How can a small helical protein grip a surface where greasy side chains lie among polar and charged ones? Covering the greasy parts is favorable, but any polar group that loses its water needs a new partner. That is the problem at this site, made of helix and loops, on a DUF3168 domain-containing protein from Glutamicibacter.

Target sequence (possibly a single domain): MSNHTDFLALLAALPSRAPIHKGTVPANPTFPYVLVSQVVPYASERSLNRTVHARTSRWLLTIAGLNDTSVAIIAQQCQQVLEGARINGQRLEEIPNRLGIEPDLDVTLTNGAHPMFTKQEWHVAN

Starting minibinder, 76 residues in three helices: HLSPEFIALFQDYTQTMGQYIRAQNDDDGDDDDIAALEERLQELGERLMPYFEEAERQGISSAELIKEARAAAYAN

Predicted starting complex, target first:
Amino acid sequence: MSNHTDFLALLAALPSRAPIHKGTVPANPTFPYVLVSQVVPYASERSLNRTVHARTSRWLLTIAGLNDTSVAIIAQQCQQVLEGARINGQRLEEIPNRLGIEPDLDVTLTNGAHPMFTKQEWHVAN
Amino acid sequence: HLSPEFIALFQDYTQTMGQYIRAQNDDDGDDDDIAALEERLQELGERLMPYFEEAERQGISSAELIKEARAAAYAN
């Protein structure tokens, strides 16, 4: 019973069908895409909850595209398919962040420019 | 801001982006078609930019503007 598998199934429903990458991005990805990373919980916060943390409960999305507009639209699509969805009867909620859309300086396209990206975090309440 | 022109541009961009993604993933994709779609996305993006910039001046983030445009498009 994997929350991660259920989460990925929700992302497969993105209207644009942008490729979903899991954990790592291929060397020469097509744009746009969504990268999904699992967030490893720290034990100190989990011990106060007394919950056995056998299930993934938090995800980081990296949404990348060739320009600001594609990133913004794919990010909105992620919100469309994920907001209010349920995994194992638990409701997904976005964790707000303040990251805007920024250039990915680690990647240089053939024309010398950088792709743009943003991040979203999602969780299910325990 | 949700003018009719902005909503039409937003819908055009979203549809064109879907075509672009599909063309890039299709073995039958034509490089000339992919390049034309990319050019169209650049043009539509440039036309959308003033709307995003005006919203920012008014304190409306791009994410909020897109959420509102999605809601308006869904209502149609």

The structures and binding effects here are a computer model's plausible guesses, and none has been measured. Each candidate makes substitutions in the incumbent, the best binder so far, and is compared with it.

## Candidate 1

Q: What does R22E + A63N, in binder helices 1 and 3, do to the starting design?

A: Predicted binding is stronger, and both substitutions are kept. A63 had no lasting contact, whereas N63 lies against target Q76 and hydrogen-bonds to target Q79, a natural pairing of amides. Position 22 stays out of contact, and binder M17 loses target I74. N63 is the likelier contributor, though it is not tested alone.

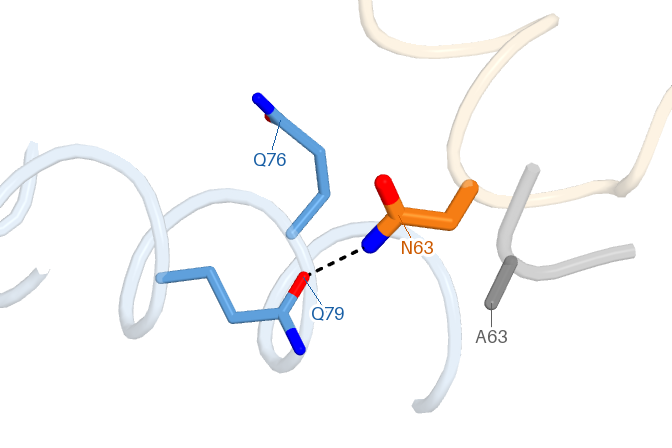
A63N beside target Q76 and Q79, with the old side chain gray, the new one orange and target residues blue. Only one of the repeated predictions is pictured each time, with dashes for its possible hydrogen bonds; the text goes by what most predictions agree on, which may be fewer bonds.

## Candidate 2

Q: How does G18L, in helix 1, fare?

A: It is expected to help and joins the incumbent. Glycine offered the target nothing, while leucine rests against target loop residues S16 and R17. Binder E22 also gains a salt bridge to R17. Leucine probably covers the nonpolar parts of these residues, and it favors a helix more than glycine does.

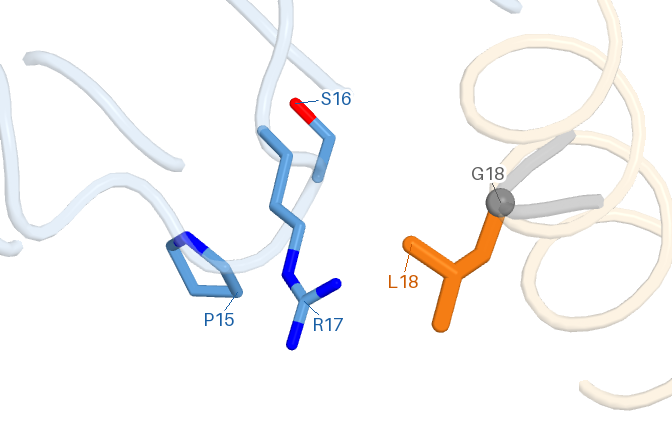
G18L with target P15, S16 and R17.

## Candidate 3

Q: What follows from L18T at the same position?

A: This candidate ranks worse, so L18 stays. Threonine only grazes target S16 and gives up the contact with target R17. Together with the glycine result, this suggests that position 18 needs a longer nonpolar side chain to reach the loop.

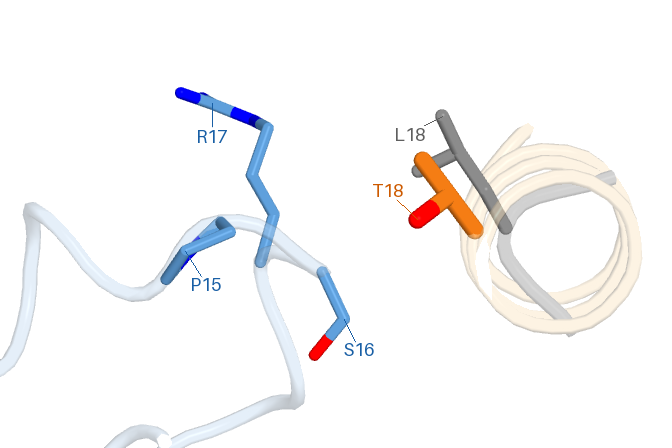
L18T with target P15, S16 and R17.

## Candidate 4

Q: What is the effect of N25V + F52W, in helices 1 and 2?

A: Predicted binding is far weaker, and the pair is dropped. N25 had brushed target R17 and P19, and F52 had brushed target T69, but now the binder cannot be placed reliably. Tryptophan may be too bulky, or valine may suit its polar surroundings poorly. No new contacts are available to settle this.

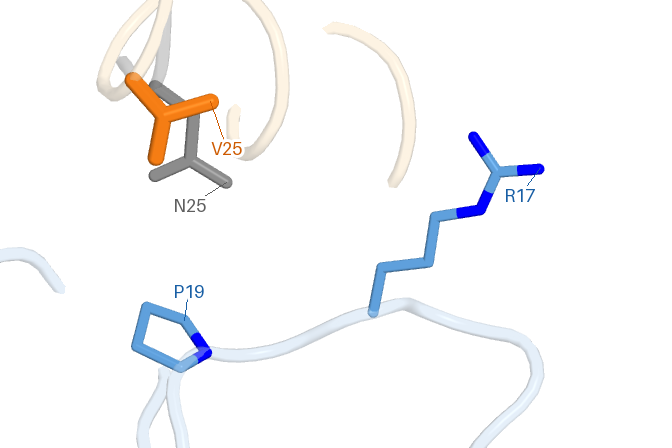
N25V with target R17 and P19.

## Candidate 5

Q: What about I21L, in helix 1?

A: It is predicted to impair binding severely and is not kept. I21 nestles among target S16, A18 and P32, but with leucine no dependable binding arrangement emerges. The two side chains are isomers that branch at different carbons, so this spot appears to select for shape as well as greasiness.

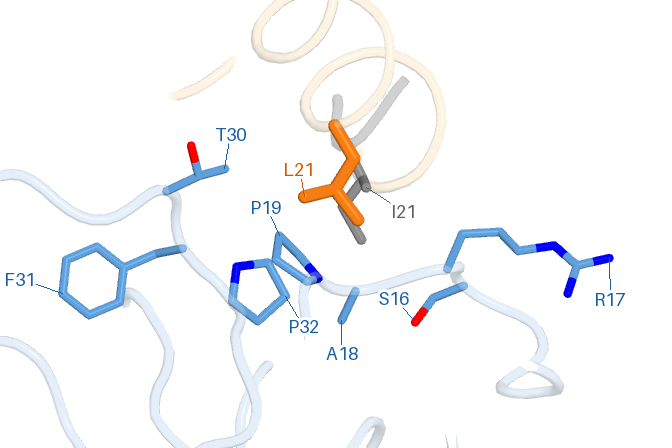
I21L with target S16 to P19 and T30 to P32.

## Candidate 6

Q: How does Y13E + E22L + K67G, in helices 1 and 3, compare?

A: It ranks far worse, and the incumbent stands. The binder's placement becomes uncertain. Y13 had lain across target T69, S70 and I73, hydrogen-bonding to target N67 and the S70 backbone. E22 had paired with target R17, and binder K67 had skimmed target Q76. Swapping a ring for a charge, removing a salt bridge and putting glycine in a helix could each contribute.

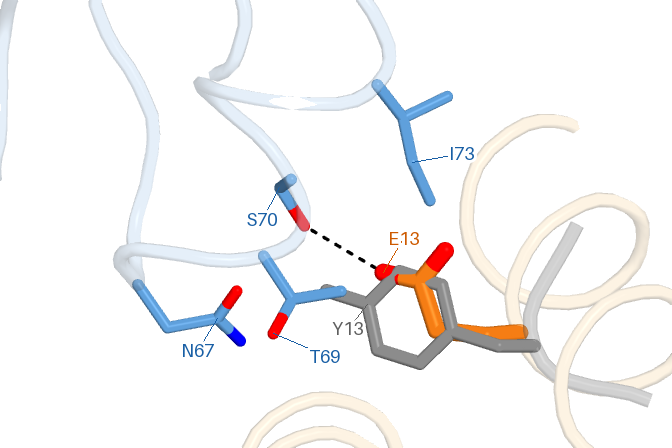
Y13E with target N67, T69, S70 and I73.

## Candidate 7

Q: What happens with M49K + P50A, both in helix 2?

A: The pair is predicted to improve binding and is carried forward. Neither old residue held a contact. K49 now lies against target D68 and forms a salt bridge with it, while A50 stays clear of the target. Binder L48 and F52 settle onto target T69, and the backbone of binder G45 hydrogen-bonds to it, although binder M17 loses target I73. Both the charge pairing and the removal of a helix-distorting proline may help seat helix 2.

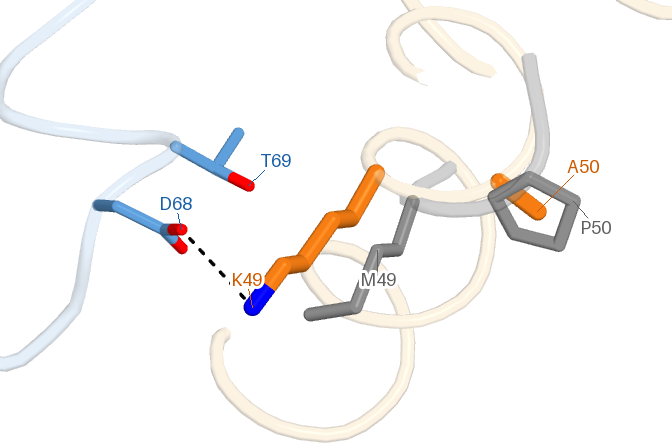
M49K + P50A with target D68 and T69.

## Candidate 8

Q: What comes of N25E + E43R + S62T, one in each helix?

A: Predicted binding is stronger, making this the incumbent. None of the old residues held a contact in the previous incumbent. E25 now brushes target R17 and P19, T62 brushes target A72, and R43 makes no contact. Binder K49 loses its packing against target D68. An acid near R17 is plausibly favorable, but such faint contacts do not explain the gain.

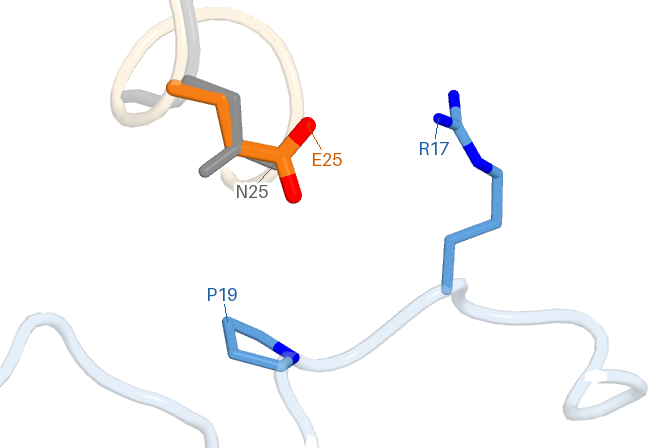
N25E with target R17 and P19.

## Candidate 9

Q: How does N63S + I66Y, in helix 3, turn out?

A: It is expected to hurt badly and is set aside. The shorter S63 loses the hydrogen bond to target Q79 and hardly reaches target Q76. Y66 retains isoleucine's contacts with target A72 and I73 but loses Q76, and binder F52 leaves target T69. Both substitutions loosen the hold on Q76, so either could be responsible.

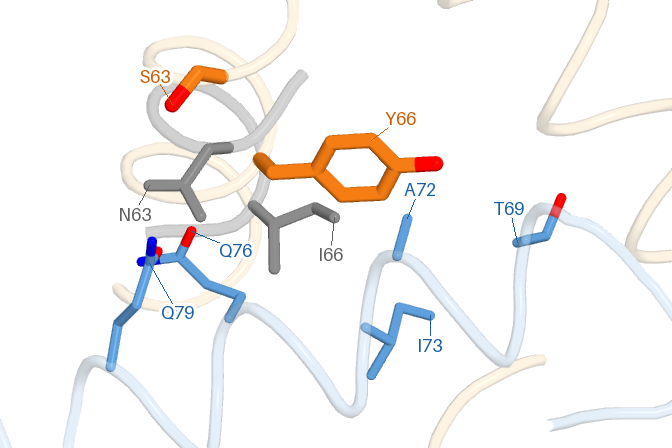
N63S + I66Y with target T69, A72, I73, Q76 and Q79.

## Candidate 10

Q: What does E38F + G45S, in helix 2, do?

A: This candidate ranks far worse and is discarded. F38 touches target L66, as E38 did. S45 hydrogen-bonds to target T69, which glycine did through its backbone. Binder Q42 gains a hydrogen bond to target N67, but binder Y13 loses packing against target S70, and binder L48 against T69. Even a small side chain at 45 may disrupt a close fit, though F38 could share the blame.

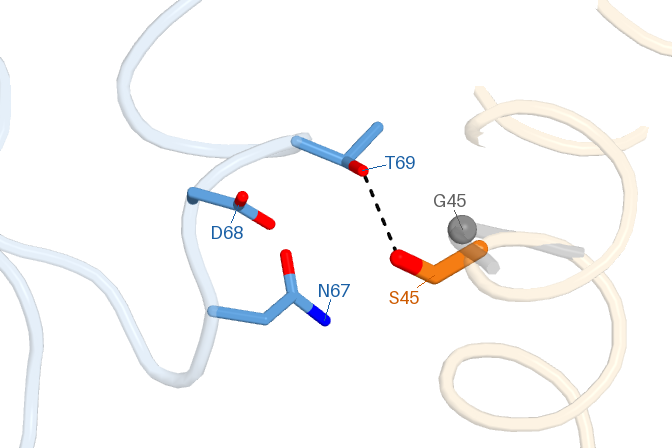
G45S with target N67, D68 and T69.

## Candidate 11

Q: What is the outcome of Y13F + L65S, in helices 1 and 3?

A: Predicted binding is about the same, so the incumbent remains. F13 still covers target T69, S70 and I73 but lacks tyrosine's hydrogen bonds. Position 65 is out of contact before and after. Binder Q42 and the backbone of binder L41 now hydrogen-bond to target N67, while binder F52 and K67 lose target T69 and Q76, respectively. The ring seems to matter more than its hydroxyl, perhaps because N67 finds other partners.

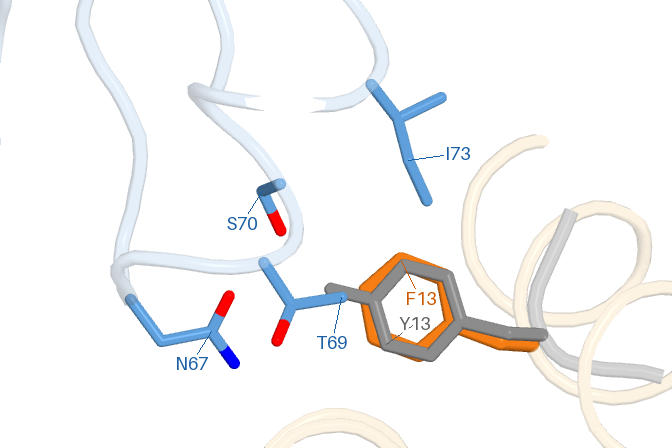
Y13F with target N67, T69, S70 and I73.

## Candidate 12

Q: How does E25Q + Q42N, in helices 1 and 2, fare?

A: It ranks about level and is not adopted. Q25 replaces glutamate's faint contacts with a hydrogen bond to the backbone of target R17. N42, like Q42, only skims target N67. Binder M17, L18 and K49 gain packing against target I73, S16 and D68, respectively. The additions bring no predicted advantage, and position 25 apparently tolerates a neutral amide.

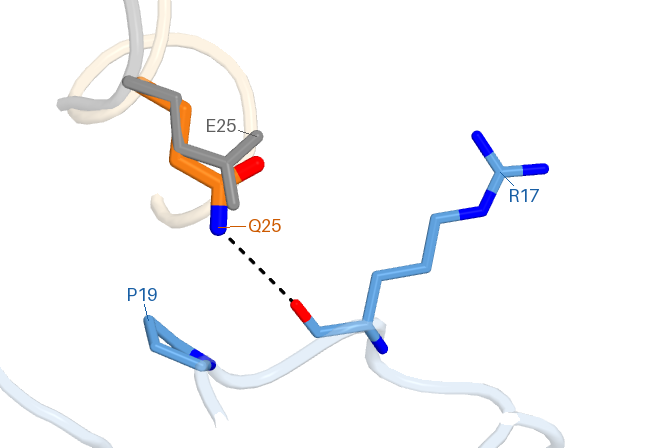
E25Q with target R17 and P19.

## Candidate 13

Q: What results from F10Y + Y13L + I21V, all in helix 1?

A: Predicted binding is weaker, and none is kept. Y10 preserves the contact with target I73. L13 loses tyrosine's hydrogen bonds and only grazes target T69 and I73. V21 keeps target P32 but trades target S16 and A18 for R17. Binder Q42 gains a hydrogen bond to target N67, and binder K49 lies against target D68. Poorer filling at 13 and 21 is a reasonable explanation, though their shares are unknown.

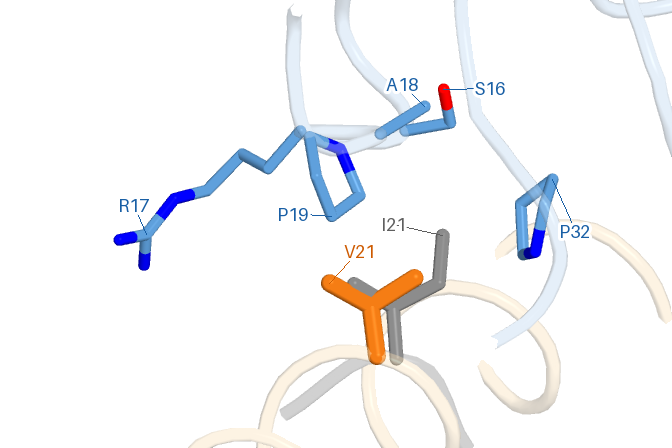
I21V with target S16 to P19 and P32.

## Candidate 14

Q: What does Q11K, in helix 1, do together with D27P + A75G, in loops?

A: The set is expected to help and enters the incumbent. None of these positions holds a target contact before or after, and the only gain is binder K49 packing against target D68 again. The contacts leave the result largely unexplained. A change in the binder's own charge or loop shape is possible.

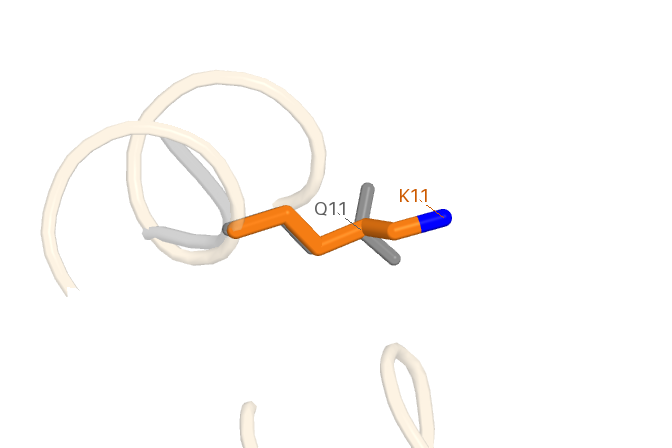
Q11K, with no target residue near enough to be drawn.

## Candidate 15

Q: What about F52E, in helix 2?

A: It is predicted to impair binding greatly, so F52 stays. Glutamate hydrogen-bonds to target T69 where the ring had rested against it. Meanwhile binder G45 loses its backbone bond to T69, and binder K49 its packing against target D68. The new bond probably cannot repay the lost nonpolar cover, and an acid near D68 may be repelled.

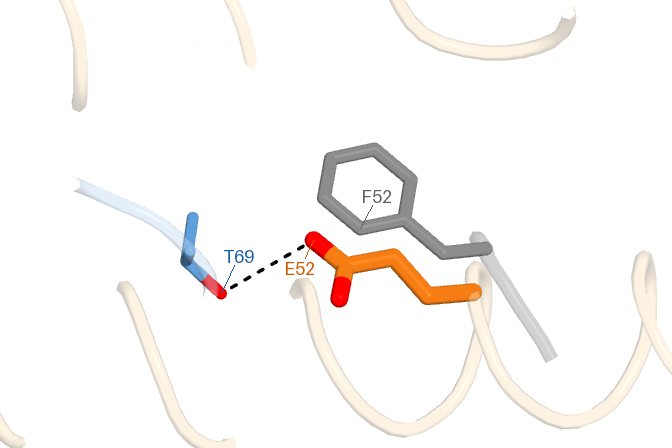
F52E with target T69.

## Candidate 16

Q: How does L41A + N76A, in helix 2 and at the binder's C-terminus, compare?

A: It ranks worse and is dropped. Before and after, binder positions 41 and 76 only brush target N67 and Q80, respectively. The changes appear in helix 1, where Y13 and M17 lose packing against target S70, and M17 exchanges target I74 for P32. L41 may brace that helix, but the pair does not isolate its role.

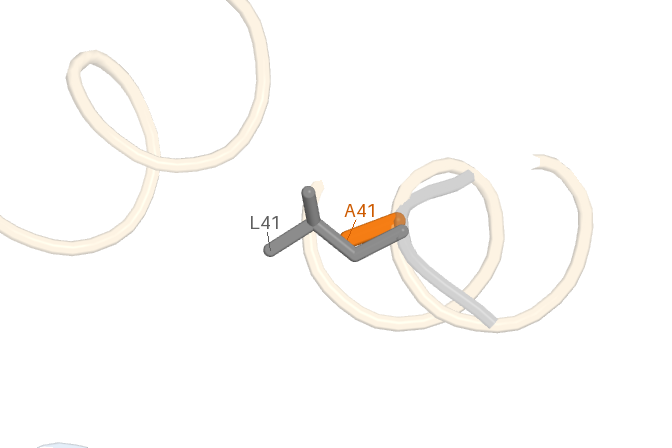
L41A, with no target residue near enough to be drawn.

## The final design

Candidate 14 is the best overall. It ranks far better than the start, and its interface is predicted with confidence. It carries Q11K + G18L + R22E + N25E + D27P + E43R + M49K + P50A + S62T + A63N + A75G.

Final sequence: HLSPEFIALFKDYTQTMLQYIEAQEDPDGDDDDIAALEERLQRLGERLKAYFEEAERQGISTNELIKEARAAAYGN

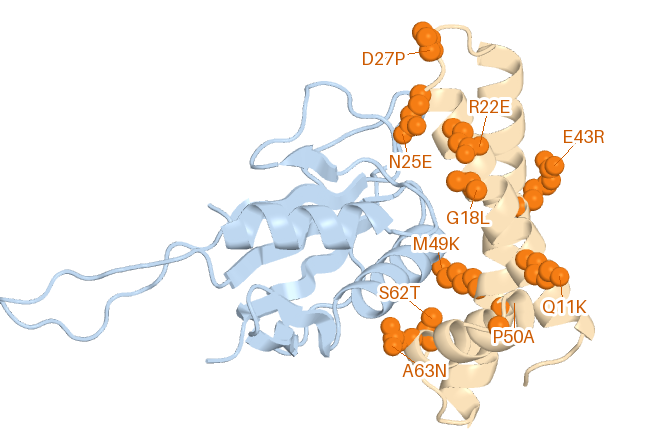
The final complex, with the target pale blue, the binder pale orange and side chains that differ from the start as orange spheres.

## What this target wants

The predictions favor nonpolar cover over the target helix. Binder F10, Y13, T14, M17 and I66 surround target I73, and position 13 does best with an aromatic ring, whose hydroxyl seems optional. Against the target's loops, they favor leucine at binder position 18 and isoleucine at 21. At target T69, the preferred arrangement is binder G45 for a close backbone approach, flanked by L48 and F52.

Around this core, the favored design supplies matching polar groups. Binder E22 and E25 both form salt bridges with target R17 in the final model, although glutamine appears acceptable at 25. Binder K49 pairs with target D68, and binder N63, R70 and Q24 hydrogen-bond to target Q79, Q76 and the F31 backbone, respectively.

The predictions argue most directly against binder substitutions L18T, I21L and F52E. Losing the ring at 13, shortening 41 or 63, and enlarging 45, 52 or 66 are also suspect, though each was tried only alongside other substitutions. Above all, they favor preserving close packing over exchanging it for another hydrogen bond.